The target is cytochrome b-c1 complex subunit 7: MSKYVARVGPAVFSKLGKWAYNMSGFNQYGLYRDDCLYENEDVAEAVRRLPRKLYDERNYRILRALHLSMTKTILPKEQWTKYEEDIKYLEPYLNEVQKEREEREEWSKTH

The starting binder is an 84-residue minibinder: SLEDEVKRAFLEAMRRLSEKAGSSPEVFSAFRMIILLIEYLEANEESQSKDELVAALSQREREVGVPDPAFPRFFSLLRALVKQ

Backbone model:
Amino acid sequence: MSKYVARVGPAVFSKLGKWAYNMSGFNQYGLYRDDCLYENEDVAEAVRRLPRKLYDERNYRILRALHLSMTKTILPKEQWTKYEEDIKYLEPYLNEVQKEREEREEWSKTH
Amino acid sequence: SLEDEVKRAFLEAMRRLSEKAGSSPEVFSAFRMIILLIEYLEANEESQSKDELVAALSQREREVGVPDPAFPRFFSLLRALVKQ
Repeated sequence: MSKYVARVGPAVFSKLGKWAYNMSGFNQYGLYRDDCLYENEDVAEAVRRLPRKLYDERNYRILRALHLSMTKTILPKEQWTKYEEDIKYLEPYLNEVQKEREEREEWSKTH
Repeated sequence: SLEDEVKRAFLEAMRRLSEKAGSSPEVFSAFRMIILLIEYLEANEESQSKDELVAALSQREREVGVPDPAFPRFFSLLRALVKQ
């Protein structure tokens, strides 16, 4: 019988990740995790590449979060970002931007 | 439990950063990185050895760049959890 032969790895870290997400606080401001990226040149370029809808929605969430932070309030609980619904919407664009930069740097190193 | 110790260390890091900078983009960016690191462990635990995962954690600790003593303790406990 194997019902208590637990897989140690993925179940433990999956629960820990969700717990850490819910304790971090940014979801109480209605932010997605990709809204919290530190803005360097690559992130700024990735944001410029967003479809208009995603770009506008991101701006709204950030402005709302700024207001909540400045007034020291949080959203009603039903409006908190849920871990399962948090979409890594910027990741495809950021990966592309970083790949392009690495390719330019690779060319530079050979010359 | 070791998992409980990891959670307490995370909350302490959270508390210390919030005292310094409040609810700021820098604080949220740091916690985003930690959440992604834990998700990295989930994704790679079955494809990499425990030694490889520990090395990756140590490398990412060097890259985090947040100068607060709570992070070395958190990373130490997280590595111990990986080895468990």

The binder's first two helices meet a largely hydrophobic stretch of the target, including Phe13, Leu16, Trp19, Met23, Phe26 and Tyr29, bordered by the charged Arg33, Asp34 and Lys88. All structures and binding outcomes here are computed predictions, not laboratory measurements. Each variant is built on and compared with the baseline, the best design so far, and substitutions always refer to the binder.

What does L11M do, where binder Leu11 rests against target Trp19 and Met23?

Prediction: Predicted affinity is lower, and the baseline stays. Methionine reaches the same residues, but the binder shifts and loses contacts elsewhere, including that of its Val6 with target Leu16. Leucine's branched shape may seat the first helix better.

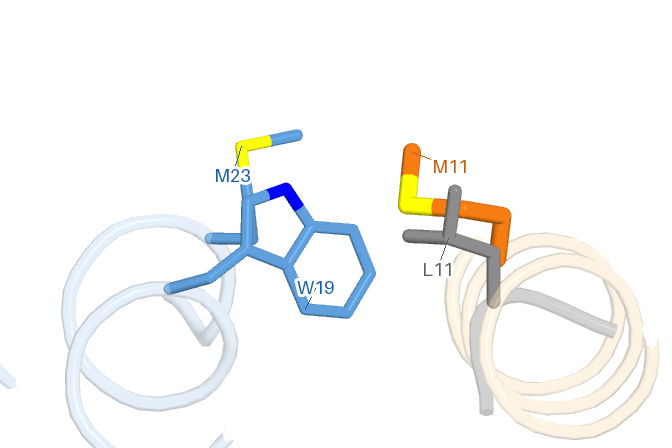
L11M beside target Trp19 and Met23, with the old side chain gray, the new one orange and target residues blue. These views use one predicted model apiece and draw its polar contacts as dashes; the discussion ignores those that don't recur across predictions.

Binder Met14 touches target Met23 and Ser24, and binder Glu42 touches target Ser14. What follows from M14N with E42V?

Prediction: There is little predicted change, so neither is kept. In a shifted pose, the asparagine hydrogen-bonds to the backbone of target Met23, and the valine meets target Gly17 and Tyr83. Binder Phe28 leaves target Phe26 and Tyr29 as binder Phe31 moves onto them, so gains and losses may cancel.

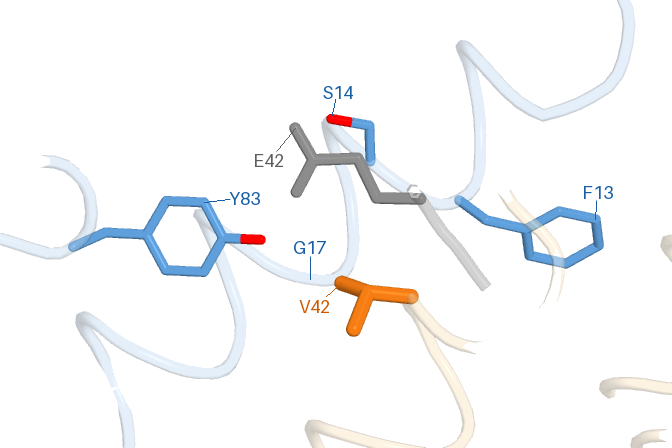
E42V near target Ser14, Gly17 and Tyr83, with the old binder laid onto the new pose.

How does K7E with V82A fare, given that binder Lys7 lies along target Leu16 and Trp19, and binder Val82 against target Phe13?

Prediction: The pair brings a predicted loss and is dropped. The variant's placement is too uncertain to read contacts from. Both substitutions could reduce hydrophobic packing, but their effects cannot be separated.

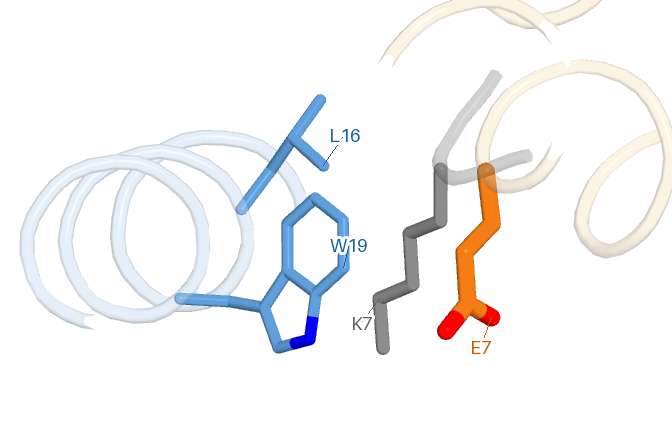
K7E near target Leu16 and Trp19, with the variant laid onto the baseline's pose.

Binder Ile35 sits against target Ala20, Tyr21 and Phe26, while binder Leu36 grazes target Arg33 and Lys88. What comes of I35L with L36E?

Prediction: Predicted affinity is about the same, and the baseline stands. The new leucine touches target Gly17 and Tyr21, giving up Ala20 and Phe26. The glutamate lies near target Asp34, whose like charge may offset any attraction to Arg33.

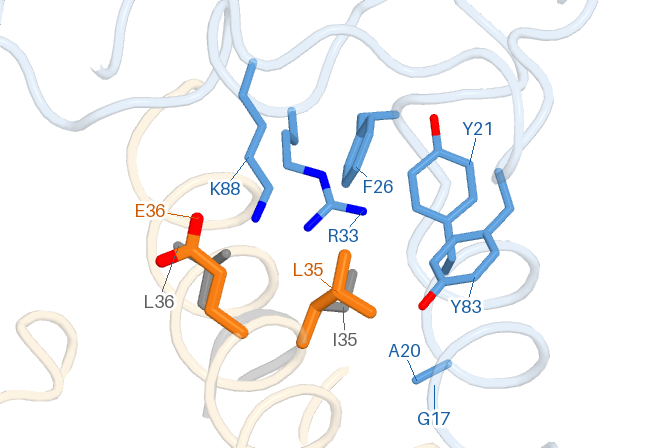
I35L and L36E among target Gly17, Ala20, Tyr21, Phe26 and Arg33.

What about L36D alone, again replacing the leucine that skims target Arg33 and Lys88?

Prediction: This is a predicted gain, and L36D enters the baseline. The aspartate forms a salt bridge with target Arg33. Being shorter than glutamate, it may reach the arginine while avoiding target Asp34, although the earlier glutamate came with a second substitution.

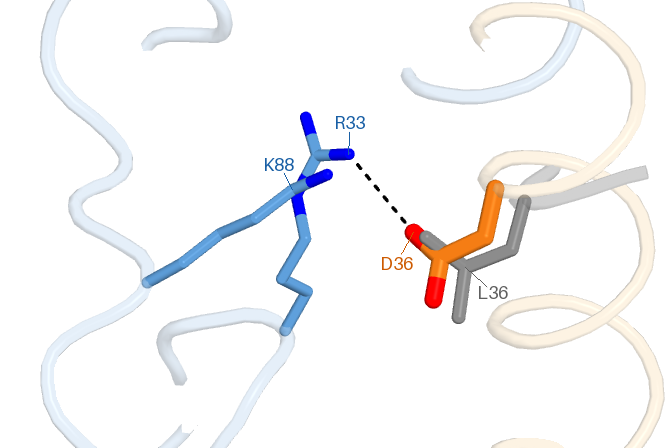
L36D with target Arg33 and Lys88.

Binder Lys7 contacts target Leu16 and Trp19, while binder Glu42 now touches target Phe13 and Ser14 and hydrogen-bonds to the backbone of Gly17. What is the effect of K7F with E42V?

Prediction: Predicted affinity is lower, so both are discarded. The phenylalanine retains only target Leu16, and the valine only Phe13. The pose moves, taking binder Leu11 and Met14 off target Met23. Added hydrophobicity apparently fails to repay the lost packing and hydrogen bonding.

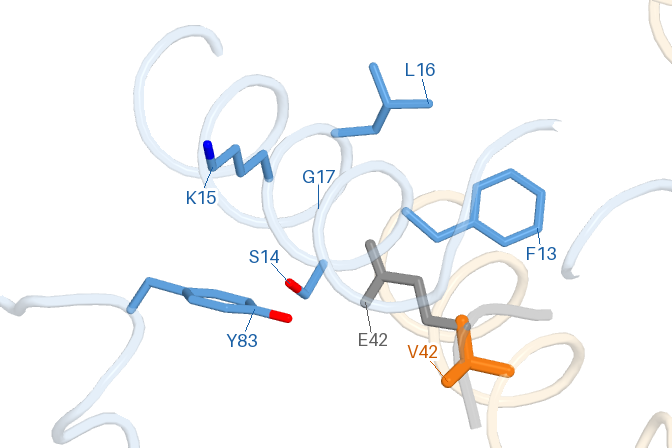
E42V beside target Phe13, Ser14 and Gly17.

What happens with M14H, where the binder's methionine leans on target Met23 and Ser24?

Prediction: A large predicted gain makes this the baseline. The histidine stays against target Ser24 and hydrogen-bonds to its backbone. Binder Phe10 also gains target Met23, and binder Glu42 bonds to the backbone of target Lys15 and Leu16. The ring probably helps by combining packing with a hydrogen bond, where the earlier asparagine offered only a bond.

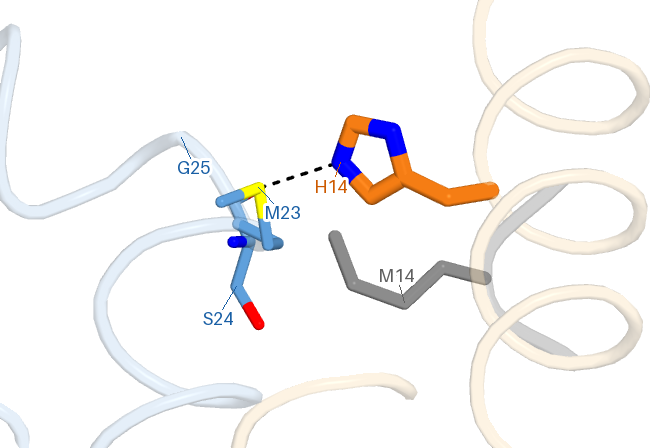
M14H with target Met23, Ser24 and Gly25.

Binder Leu11 contacts target Trp19 and Met23, and binder Phe28 nestles among target Gly25, Phe26, Tyr29, Leu31 and Cys36. How does L11I with F28D compare?

Prediction: Predicted affinity is far lower, and the baseline is retained. Isoleucine keeps leucine's partners, but the aspartate touches only target Cys36. Putting a charge in place of a ring in this hydrophobic patch is the likelier cause, though no variant isolates it.

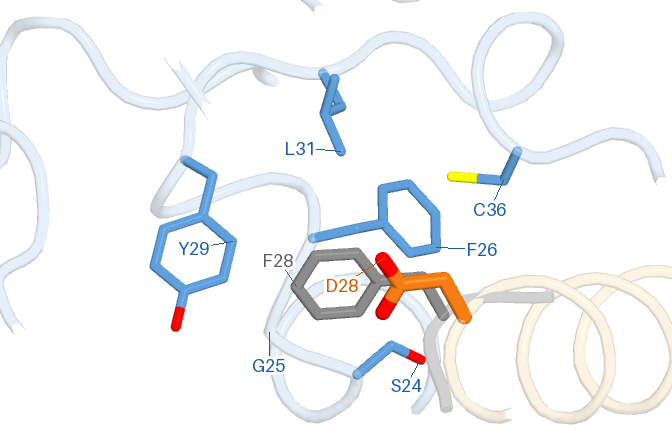
F28D among target Gly25, Phe26, Tyr29, Leu31 and Cys36.

What does L11F with E42P do, when binder Leu11 meets target Trp19 and Met23, and binder Glu42 hydrogen-bonds to target Ser14 and the backbone of Lys15 and Leu16?

Prediction: The predicted loss is large, and neither is kept. The pose shifts, the phenylalanine misses target Trp19, and the proline touches only Phe13. Proline cannot make glutamate's hydrogen bonds and may distort the second helix, while the bulkier ring may also contribute.

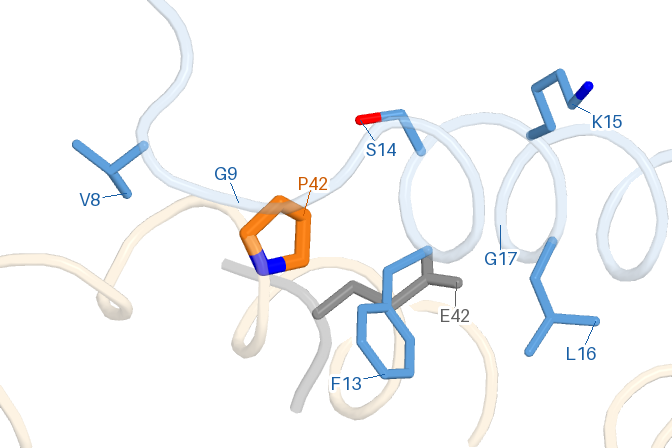
E42P near target Phe13, Ser14, Lys15 and Leu16.

Binder Ser24 and Pro25 begin the second helix and make no consistent target contact. What results from S24I with P25F?

Prediction: Predicted affinity is higher, and both join the baseline. The isoleucine meets target Tyr29 and Ser69, and the phenylalanine reaches target Leu31, Ile62 and Leu66. The binder shifts and its Ser23 loses a hydrogen bond to target Tyr29, but the wider hydrophobic coverage plausibly outweighs that.

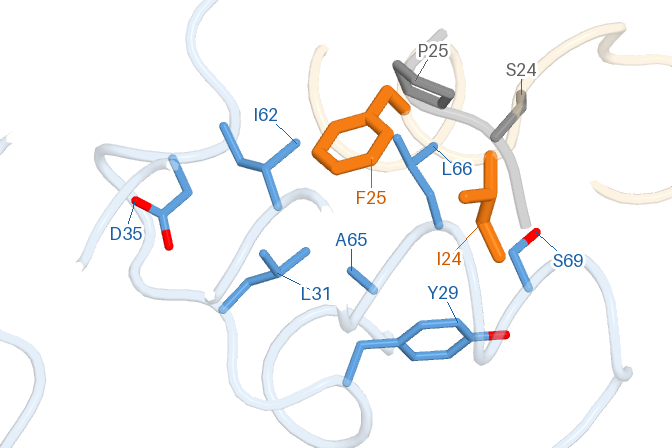
S24I and P25F with target Tyr29, Leu31, Ile62, Leu66 and Ser69.

How does S29R with E46N fare, where binder Ser29 brushes target Cys36 and Tyr38, and binder Glu46 just reaches target Pro10?

Prediction: Predicted affinity holds about level, leaving the baseline in place. The arginine lies against target Leu37 and Tyr38, while the asparagine remains marginal. These positions may be too peripheral to matter much.

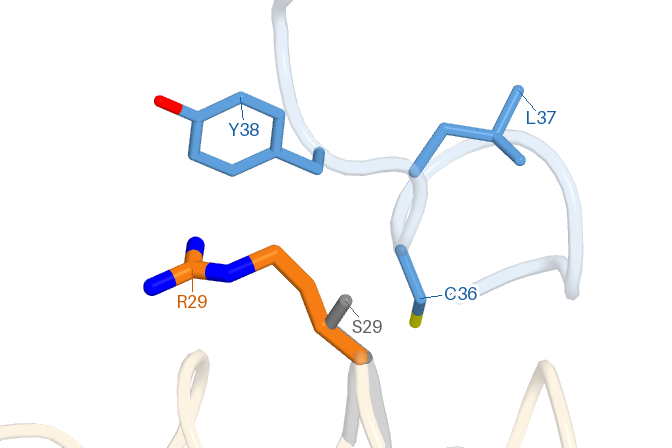
S29R beside target Cys36, Leu37 and Tyr38.

Binder Phe10 covers target Trp19, Ala20 and Met23. What does F10L change?

Prediction: Little changes in predicted affinity, and phenylalanine stays. Leucine touches only target Trp19, but binder His14 and Phe31 pick up target Met23, and binder Val6 meets target Leu16. These neighbors may compensate for the smaller side chain.

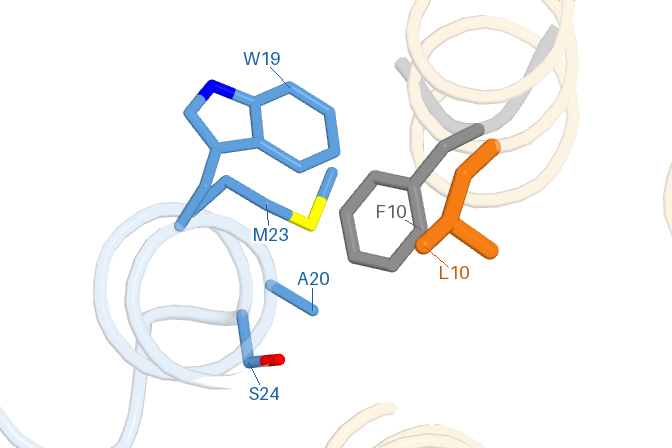
F10L with target Trp19, Ala20 and Met23.

What follows from E3M with S29M, when binder Glu3 hardly reaches target Val12, and binder Ser29 skims target Cys36 and Tyr38?

Prediction: The result is a predicted tie, so neither is adopted. Binder Met3 contacts target Leu16, and binder Met29 contacts target Leu37 and Tyr38. Extra packing at these edges seems to add little.

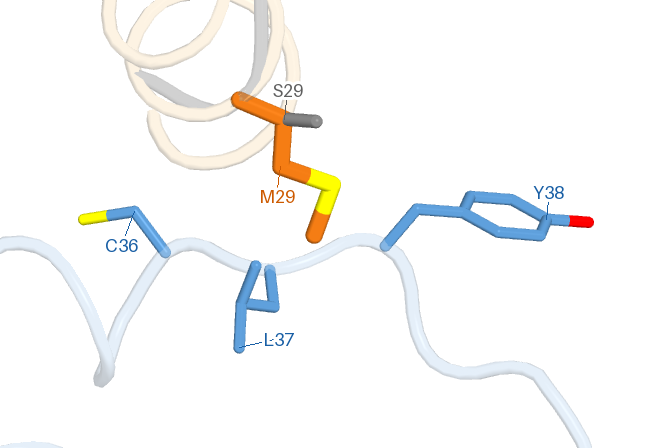
S29M near target Cys36, Leu37 and Tyr38.

Binder Ile38 rests on target Leu16 and Gly17. How does I38M compare?

Prediction: Predicted affinity is similar, and isoleucine remains. Methionine keeps target Leu16 but loses Gly17, while binder Glu42 gains a hydrogen bond to the backbone of target Lys15, perhaps an even trade.

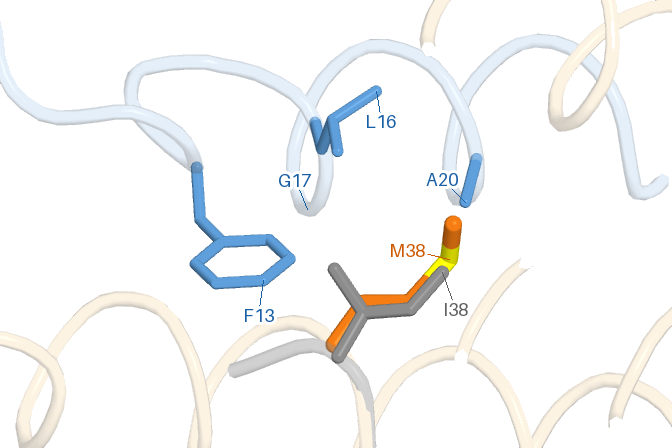
I38M beside target Leu16 and Gly17.

What comes of K7L with F28Y, where binder Lys7 touches target Leu16 and Trp19, and binder Phe28 meets target Gly25, Phe26, Tyr29, Leu31 and Cys36?

Prediction: A predicted loss leaves the baseline unchanged. The leucine retains only target Trp19, while the tyrosine keeps all of phenylalanine's partners. Losing target Leu16 or burying a hydroxyl could be costly, but the contacts do not settle which.

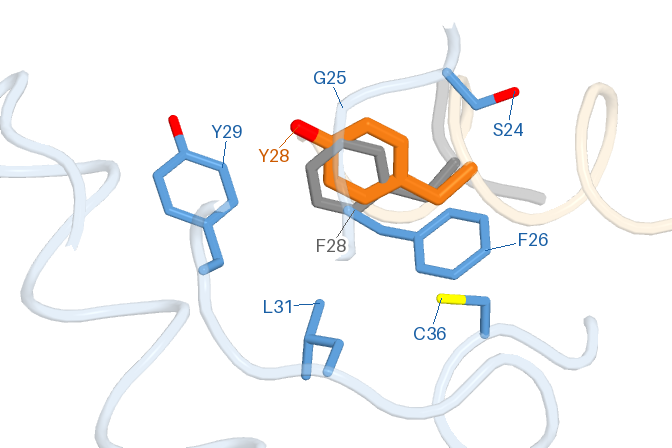
F28Y among target Gly25, Phe26, Tyr29, Leu31 and Cys36.

Binder Arg32 touches target Arg33, Cys36 and Leu37, forms a salt bridge with Asp34, and hydrogen-bonds to the backbone of Arg33 while lying near its positive charge. Binder Arg60 has no stable target partner. What does R32V with R60W do?

Prediction: Predicted affinity is higher, and both are carried forward. The valine fits against target Phe26 and Arg33, the tryptophan grazes target Val5, and binder Phe25 gains target Cys36. Compact packing and relief of charge repulsion may outweigh the lost polar bonds, though neither substitution is tested alone.

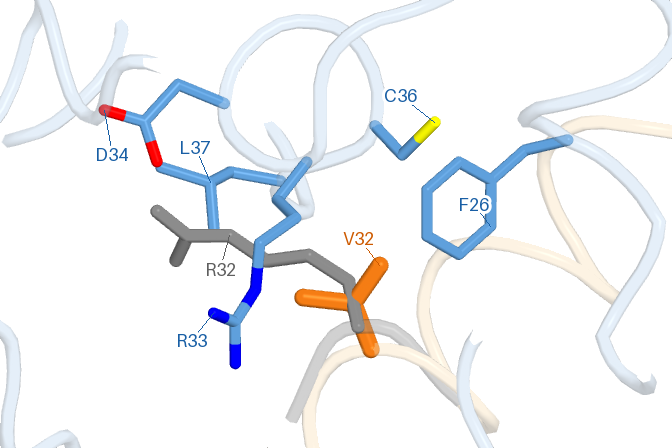
R32V with target Phe26, Arg33, Asp34, Cys36 and Leu37.

Binder Phe25 contacts target Leu31, Cys36, Ile62 and Leu66, while binder Glu39 forms a salt bridge with target Arg33 and hydrogen-bonds to Tyr83. What about F25W with E39K?

Prediction: There is no clear predicted change, and neither is kept. The tryptophan meets target Leu31, Ile62 and Ala65. The lysine loses the salt bridge but still bonds to target Tyr83, and new packing elsewhere on target Phe13 and Leu16 may compensate.

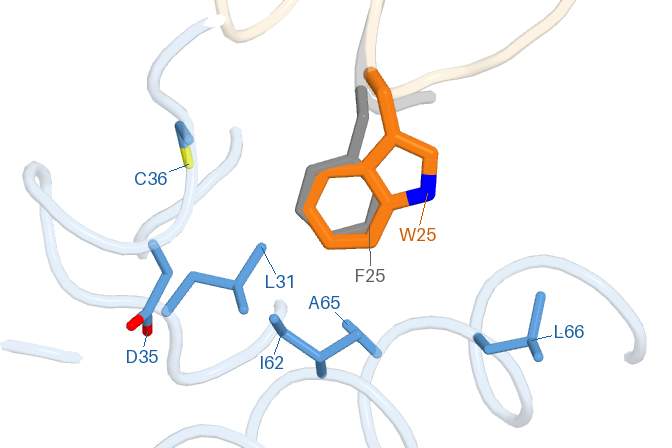
F25W among target Leu31, Cys36, Ile62, Ala65 and Leu66.

How does E39Y alone fare, replacing the glutamate that engages target Arg33 and Tyr83?

Prediction: Predicted affinity is essentially unchanged, so glutamate stays. The new ring lies against target Gly17 and Tyr83, suggesting that packing can stand in for the polar bonds here.

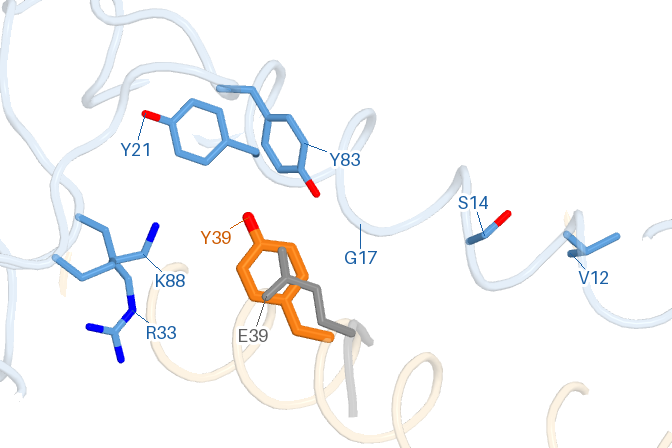
E39Y near target Gly17, Arg33 and Tyr83.

Binder Ser29 now touches target Tyr38, and binder Trp60 brushes target Val5. What is the effect of S29Y with W60Y?

Prediction: The variant roughly matches the baseline in predicted affinity and is not adopted. Binder Tyr29 spans target Cys36, Leu37 and Tyr38, but binder Phe25 loses target Cys36, so contact may simply be redistributed. Binder Tyr60 finds no lasting partner.

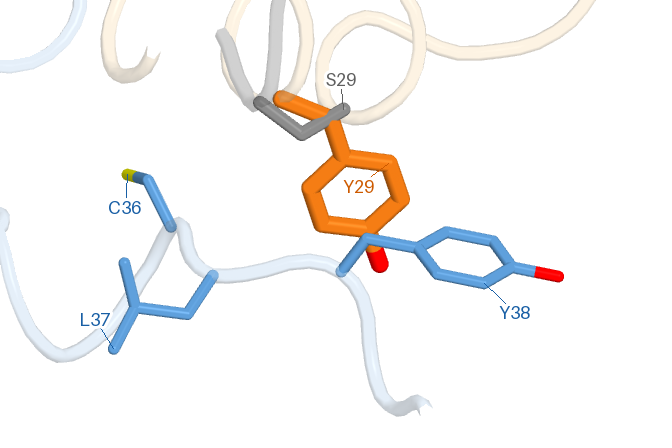
S29Y beside target Cys36, Leu37 and Tyr38.

The best design overall carries M14H, S24I, P25F, R32V, L36D and R60W, with a confidently modelled interface and far higher predicted affinity than the start: SLEDEVKRAFLEAHRRLSEKAGSIFEVFSAFVMIIDLIEYLEANEESQSKDELVAALSQWEREVGVPDPAFPRFFSLLRALVKQ

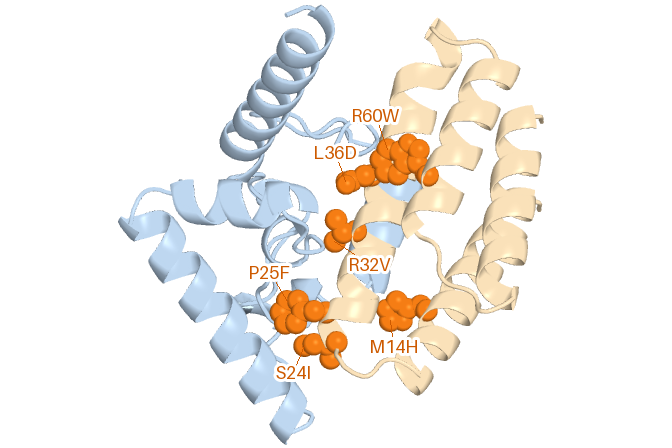
The whole final complex, with the target pale blue, the binder pale orange and side chains that differ from the start as orange spheres.

Against this target, the predictions favor a broad hydrophobic face with well-placed polar groups. Binder Lys7, Phe10 and Leu11 cover target Leu16, Trp19 and Met23, while binder Phe28 and Ile35 flank target Phe26. The clearest single preferences are histidine at binder position 14, bonding to the backbone of target Ser24, and aspartate at 36, pairing with target Arg33. Paired substitutions support hydrophobic side chains at binder positions 24 and 25, reaching target Tyr29, Leu31, Ile62 and Leu66, and a compact, uncharged residue at 32.

Binder positions 10, 29, 38 and 39 tolerate the alternatives tried without a predicted gain. The predictions disfavor methionine at 11 and, on evidence from paired substitutions only, other replacements of binder Leu11 or Lys7, a charge or hydroxyl at 28, and proline in place of the hydrogen-bonding Glu42.